A lone tryptophan, a few residues along a loop from an arginine, marked the binding site on the target, a plasmid replication protein RepL domain-containing protein from unclassified Candidatus Bathyarchaeota. All structures and outcomes here were predicted rather than measured, and real binding may differ.

Target sequence: MKVLVRRSGREAQRIIRDIAVLIRNTTWKCGRMERLVVNYLQRQLQRCGRAQTPVKDMLQYFKLSGKQKSEFFEAIKRLEKRHIIKIKEF

Starting binder: DEEVLRLLEELVRRARSKGLKEMYEYSSRAYNIIKQGVTRENAERALNVLESFVKEYPDFVAEAISSGEGIEPYMALNRAMNSIENFLESQ

Backbone model:
Amino acid sequence: MKVLVRRSGREAQRIIRDIAVLIRNTTWKCGRMERLVVNYLQRQLQRCGRAQTPVKDMLQYFKLSGKQKSEFFEAIKRLEKRHIIKIKEF
Amino acid sequence: DEEVLRLLEELVRRARSKGLKEMYEYSSRAYNIIKQGVTRENAERALNVLESFVKEYPDFVAEAISSGEGIEPYMALNRAMNSIENFLESQ
Repeated sequence: MKVLVRRSGREAQRIIRDIAVLIRNTTWKCGRMERLVVNYLQRQLQRCGRAQTPVKDMLQYFKLSGKQKSEFFEAIKRLEKRHIIKIKEF
Repeated sequence: DEEVLRLLEELVRRARSKGLKEMYEYSSRAYNIIKQGVTRENAERALNVLESFVKEYPDFVAEAISSGEGIEPYMALNRAMNSIENFLESQ
């Protein structure tokens, strides 16, 4: 029923709206961009007791452009594959 | 070393007291590996066991963080895993 046919541009924009949740507070064997993401989520946990944030908020906070934006999304994928973060649909 | 063993022992105790059967079983396996010796090989094996728990039960971990309540077994898991990672990094 709620299975939407993939829409190219809107699916990418929807990933930006998704929520990143920190599962493990670790930076072990993480690259630079991965560490930035984990540290950002750790600060959210300390500020409001919830280690989660819209993905777009991190993208805007880091002021990424060009290749750095691509590296950010690759870092998100690697963190999710390692179960360090979880991506929740908005 | 003694910190890794201590934190694993606490994790096992908390998982048992909260009736978290799967967390108890995985943490017990990791603890028993480390009890044989706090070595690089045993630390890698123990960490792999705990990472398998996180992989197989990701919603439980995420919900514990999101709730903000009753998260002590998760905090013990995180401390134990981090201590193993710190040990491996110091090798």

The 91-residue minibinder engaged through two helices. Helix 4 lay against the target loop carrying Arg24, Asn25, Thr26 and Trp28, while helix 3 reached target Ile23, Trp28, His83 and Lys86. Below, residues belong to the binder unless assigned to the target, and the template means the best design so far.

## Mutant 1

Val54Tyr, Asn78Thr and Met81Ile came together. Val54 had grazed target Ile23, Arg24 and His83, Asn78 had hydrogen-bonded to the target's Arg24 and Asn25 backbone, and Met81 had rested on that same arginine.

Predicted affinity went down. No reliable pose emerged, so the cause stayed open, although three changes around one arginine may have spoiled its fit.

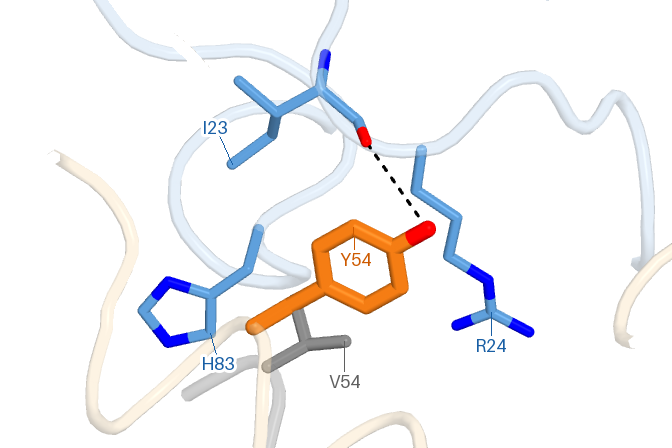
Val54Tyr with target Ile23, Arg24 and His83, showing the old side chain in gray, the new in orange and target residues in blue. Throughout, dashed lines are the polar contacts of just the one model drawn; the text goes by what most predictions agree on, which may be fewer bonds.

## Mutant 2

Lys55Ser, Ile65Val and Leu88Pro replaced residues that had lain against target His83, Ile23 and Trp28, respectively.

The combination was unfavorable for predicted binding, and the binder could not be placed with confidence. Shorter side chains may have given up packing, and proline may have distorted the end of helix 4.

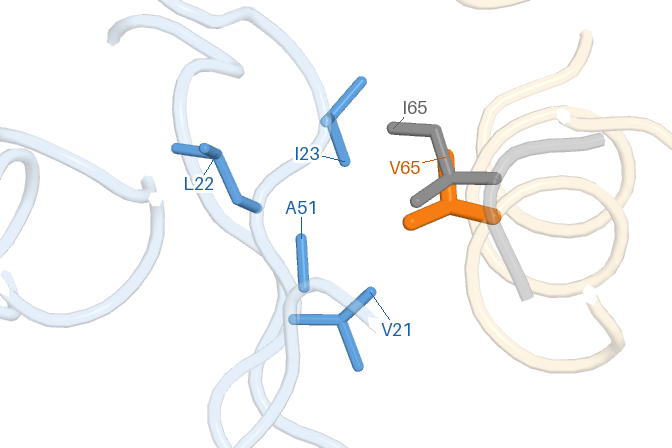
Ile65Val with target Val21, Leu22, Ile23 and Ala51.

## Mutant 3

Glu85Ser changed a residue with several partners on the target: a salt bridge to Arg24, a hydrogen bond to Thr26 and packing against Trp28.

Under this mutation, computed affinity moved downward, and the pose became uncertain. Serine presumably lacked both the charge and the reach to hold the loop as glutamate had.

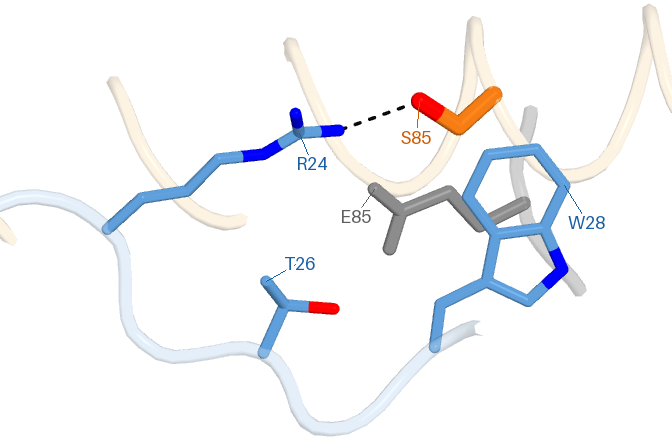
Glu85Ser with target Arg24, Thr26 and Trp28.

## Mutant 4

Glu85Lys reversed the charge at that position, accompanied by Ala62Val and Leu88Val. Ala62 had only brushed target Ile23 and Lys86, while Leu88 had leaned on target Trp28.

The modelled interaction suffered, leaving no dependable pose. Repulsion between lysine and target Arg24 was plausible, but either valine could also have contributed.

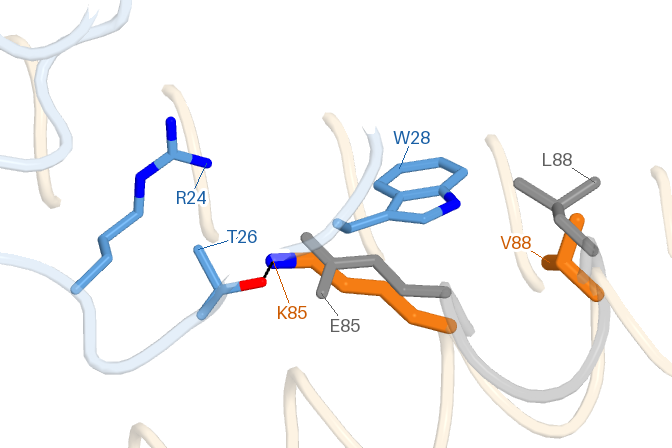
Glu85Lys and Leu88Val with target Arg24, Thr26 and Trp28.

## Mutant 5

Ile65Tyr put an aromatic ring on helix 3, where isoleucine had packed against target Ile23.

Predicted affinity went up sharply, and this mutant became the template. Tyr65 lay against target Leu45 and Ala51, and its backbone hydrogen-bonded to that alanine's backbone. Val54 also settled onto target Ile23, and Ser66 onto target Val21. The longer side chain probably reached a further hydrophobic patch and seated the helix close enough for the main chains to meet.

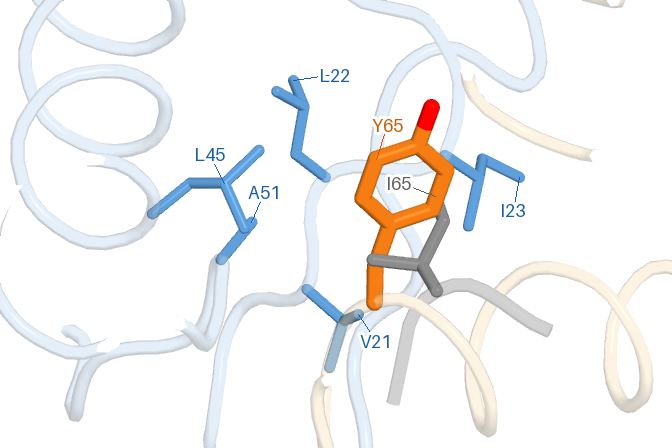
Ile65Tyr with target Val21, Ile23, Leu45 and Ala51.

## Mutant 6

Asn78Asp exchanged an amide for a carboxylate on helix 4. The asparagine had hydrogen-bonded to target Arg24 and to the backbone of target Asn25, against which it also packed.

The mutation was essentially neutral for predicted binding and was not kept. Aspartate preserved the contacts with target Asn25 but lost the bond to the arginine, while Val54 shifted from target Ile23 to target Arg24. Its similar shape probably made it an adequate substitute.

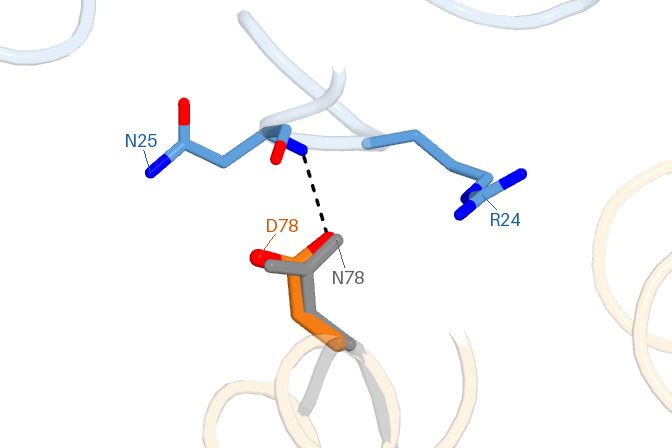
Asn78Asp with target Arg24 and Asn25.

## Mutant 7

Ser66Ile enlarged the neighbour of Tyr65, a serine that had rested on target Val21.

Expected affinity moved downward. Isoleucine still touched that valine, but Tyr65 lost target Leu45 and its backbone bond to target Ala51, and Val54 left target Ile23. The branched side chain may have propped helix 3 away from the surface.

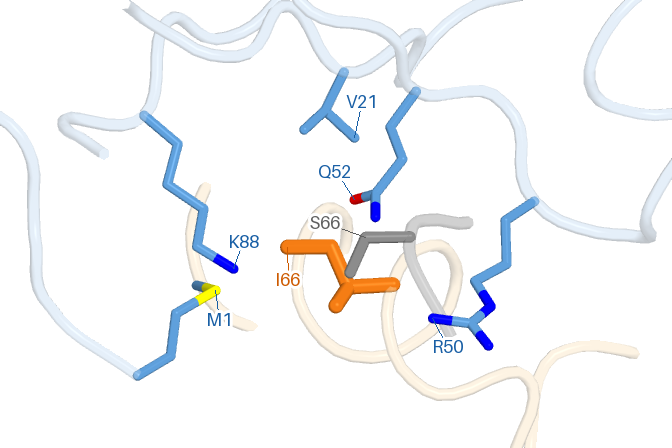
Ser66Ile with target Val21, Arg50, Gln52 and Lys88.

## Mutant 8

Lys55Leu, Ser67Arg and Asn78Tyr spanned both helices. Lys55 had contacted target His83, Ser67 had skimmed target Arg50, and Asn78 had held target Arg24 and Asn25.

The predicted interaction suffered badly, with no trustworthy pose. Tyrosine may have crowded the loop, or the new arginine may have repelled target Arg50, but the effects could not be separated.

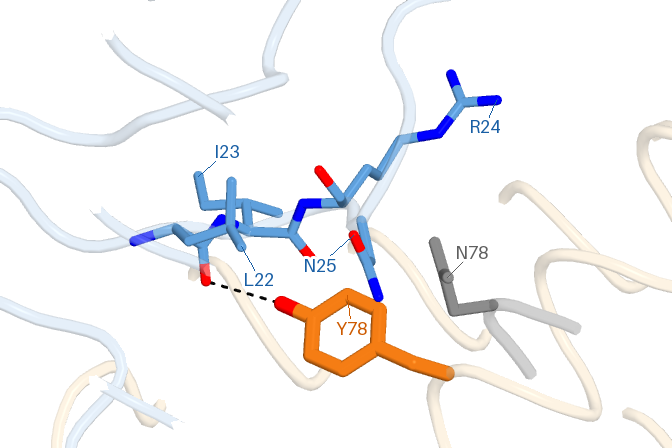
Asn78Tyr with target Leu22, Ile23, Arg24 and Asn25.

## Mutant 9

Pro58Trp, Asp59Gly and Glu85Val came next. Pro58 had lightly touched target Ile23 and Lys86, Asp59 had formed a salt bridge with that lysine, and Glu85 had engaged target Arg24, Thr26 and Trp28.

Computed affinity went down. Trp58 packed against target Lys86 and Val85 against target Trp28, but Gly59 had no lasting partner. Ala62, Asn82 and Leu88 also lost contacts. Glu51 picked up a salt bridge to target Arg24, apparently too little to offset these losses and the missing original salt bridges.

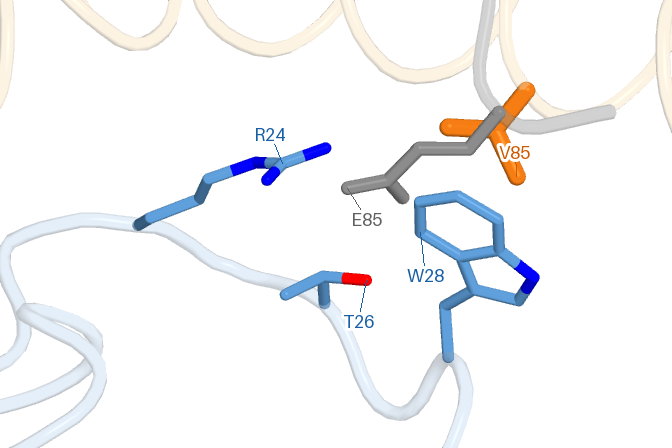
Glu85Val with target Arg24, Thr26 and Trp28.

## Mutant 10

Met75Gln altered a helix 4 residue that had made no consistent contact with the target.

It was favorable for predicted binding and joined Tyr65 in the template. Glutamine only grazed target Leu45, so the contacts did not explain the gain. A polar side chain may simply have suited the rim of the interface.

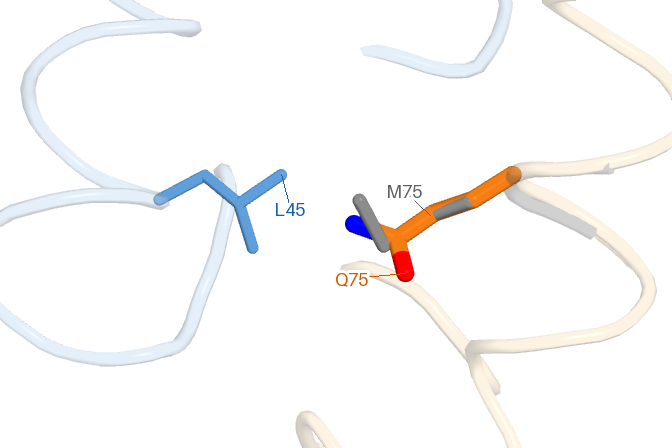
Met75Gln with target Leu45.

## Mutant 11

Ser52Glu and Asn78Asp accompanied the reversion Tyr65Ile. Ser52 had had no steady partner, Tyr65 had covered target Ile23, Leu45 and Ala51, and Asn78 had bonded to target Arg24 and Asn25.

Modelled affinity moved steeply downward. Ile65 retained only target Ile23, Glu52 found no partner, and Ala62, Ser66 and Ile71 lost their packing on target Lys86, Val21 and Leu45, respectively. Asp78 did form a salt bridge with target Arg24. Given the earlier single mutants, losing tyrosine was the likeliest cause.

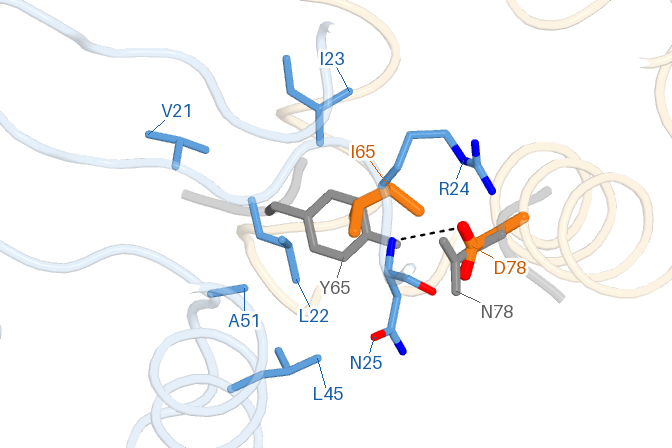
Tyr65Ile and Asn78Asp with target Ile23, Arg24, Asn25, Leu45 and Ala51.

## Mutant 12

Val61Phe, Asn78Glu and Glu89Leu were combined. Val61 had sat on target Ile23, Asn78 had bonded to target Arg24 and Asn25, and Glu89 had hydrogen-bonded to target Trp28.

The predicted interaction suffered. Phe61 stayed on target Ile23, Leu89 packed against target Trp28, and Glu78 held target Asn25 but not the arginine. Asn82 lost its hydrogen bonds to the loop, although Glu51 paired with target Arg24. The longer side chain at 78 may have disturbed Asn82, one turn away.

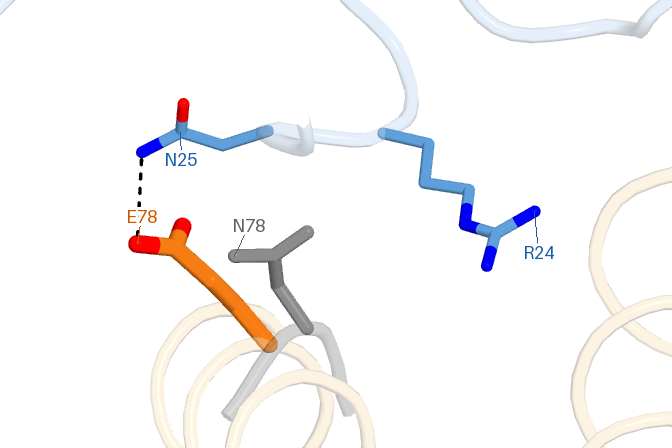
Asn78Glu with target Arg24 and Asn25.

## Mutant 13

Asn78Asp, Asn82Glu and Glu89Ala all fell on helix 4. Both asparagines had hydrogen-bonded to the target's Arg24 and Asn25 backbone, and Glu89 to target Trp28.

Predicted affinity went far down. Asp78 kept target Asn25 and Ala89 touched target Trp28, but Glu82 made no stable contact. Leu47 left target Trp28 and Tyr65 left target Ile23, while Glu51 again bridged to target Arg24. Since Asn78Asp alone had been neutral, the lost bonds at 82 and 89 were likelier causes, perhaps with repulsion among neighbouring acids.

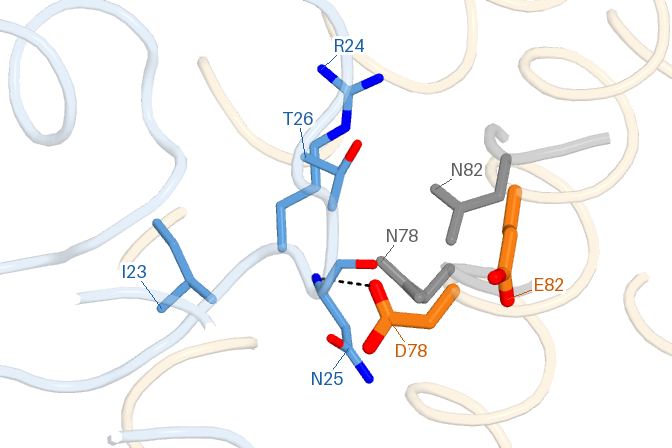
Asn78Asp and Asn82Glu with target Ile23, Arg24, Asn25 and Thr26.

## Mutant 14

Leu47Phe, Asp59Asn and Asn78Gln changed, respectively, a packing partner of target Trp28, the salt bridge to target Lys86, and a hydrogen-bonding partner of target Arg24 and Asn25.

The set was strongly unfavorable for computed binding, and no pose was reliable enough to interpret. Lost charge at 59 or added bulk at 47 and 78 could each have mattered.

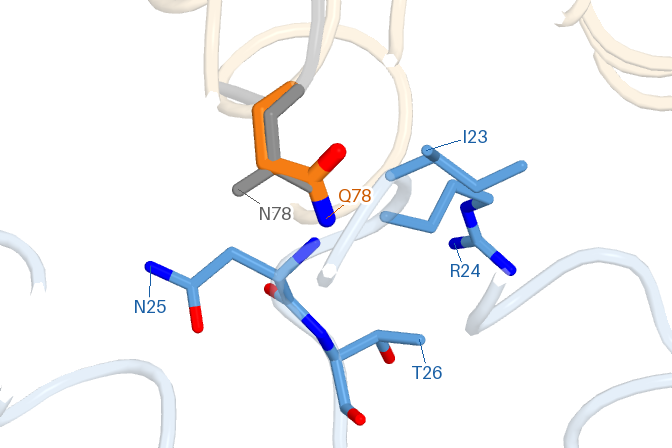
Asn78Gln with target Ile23, Arg24, Asn25 and Thr26.

## Mutant 15

Ala62Val, now alone, added two methyl groups to a helix 3 residue that had nestled against target Lys86.

Expected affinity moved sharply downward. Valine contacted target Ile23 as well as the lysine, but Tyr65 lost its backbone bond to target Ala51, Ser66 left target Val21, and Ile71 left target Leu45. As at position 66, extra bulk seemed to unseat the region around the tyrosine.

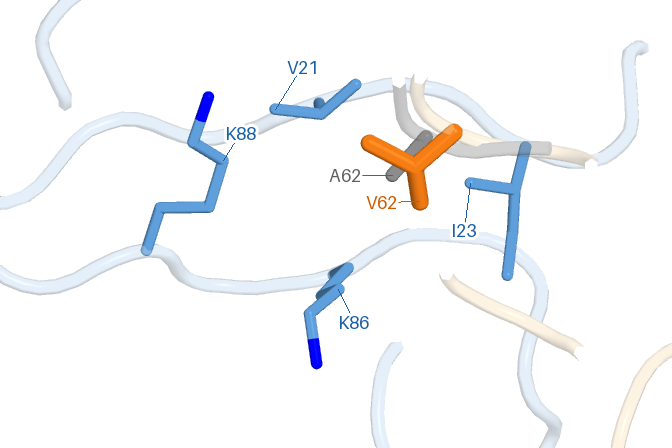
Ala62Val with target Val21, Ile23, Lys86 and Lys88.

## Mutant 16

Met23Gln, Pro58Ile and Asn78Asp were made together. Met23, on helix 2, had had no regular target contact, Pro58 had brushed target Lys86, and Asn78 had held target Arg24 and Asn25.

The predicted interaction benefited, and all three mutations were kept. Ile58 packed against target Ile23 and His83, Asp78 formed a salt bridge with target Arg24 while retaining target Asn25, and Gln23 remained unengaged. Ser66 traded target Val21 for a hydrogen bond to target Gln52, and Tyr65 left target Ile23. The new packing and salt bridge plausibly helped, but no single mutation could be credited.

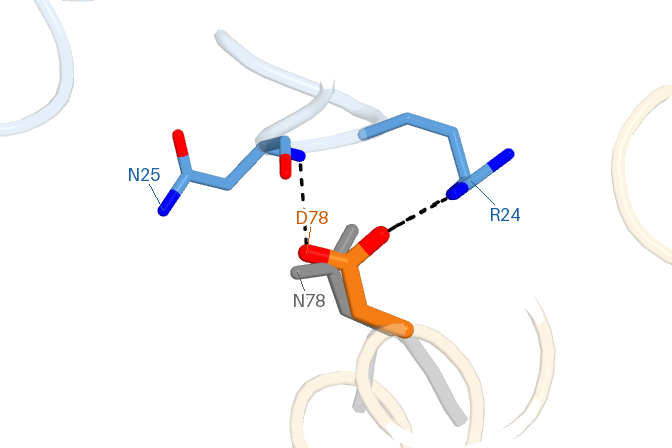
Asn78Asp with target Arg24 and Asn25.

## What the target wanted

Mutant 16 was the best overall, predicted to bind far better than the start through a confidently modelled interface. It carried Met23Gln, Pro58Ile, Ile65Tyr, Met75Gln and Asn78Asp.

Final binder: DEEVLRLLEELVRRARSKGLKEQYEYSSRAYNIIKQGVTRENAERALNVLESFVKEYIDFVAEAYSSGEGIEPYQALDRAMNSIENFLESQ

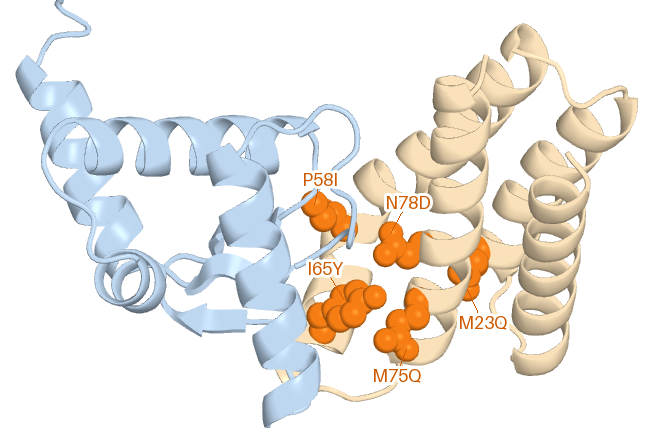
The final complex, with the target pale blue, the binder pale orange and side chains differing from the start as orange spheres.

On helix 3, the predictions favored tyrosine at 65, reaching target Leu45 and Ala51, with small neighbours at 62 and 66. The best design also placed aliphatic residues at 58 and 61 on target Ile23, and an acid at 59 opposite target Lys86.

On helix 4, they favored polar partners for the target's Arg24 to Thr26 stretch: a short asparagine or aspartate at 78, asparagine at 82 and glutamate at 85. Glutamine was preferred to methionine at 75, while Leu47, Leu88 and Glu89 surrounded target Trp28.

The clearest things to avoid, on these predictions, were branched bulk at 62 or 66 and a short, uncharged residue at 85. Longer side chains at 78 or 82 and loss of the acid at 59 also looked unfavorable, though they were tested only alongside other mutations.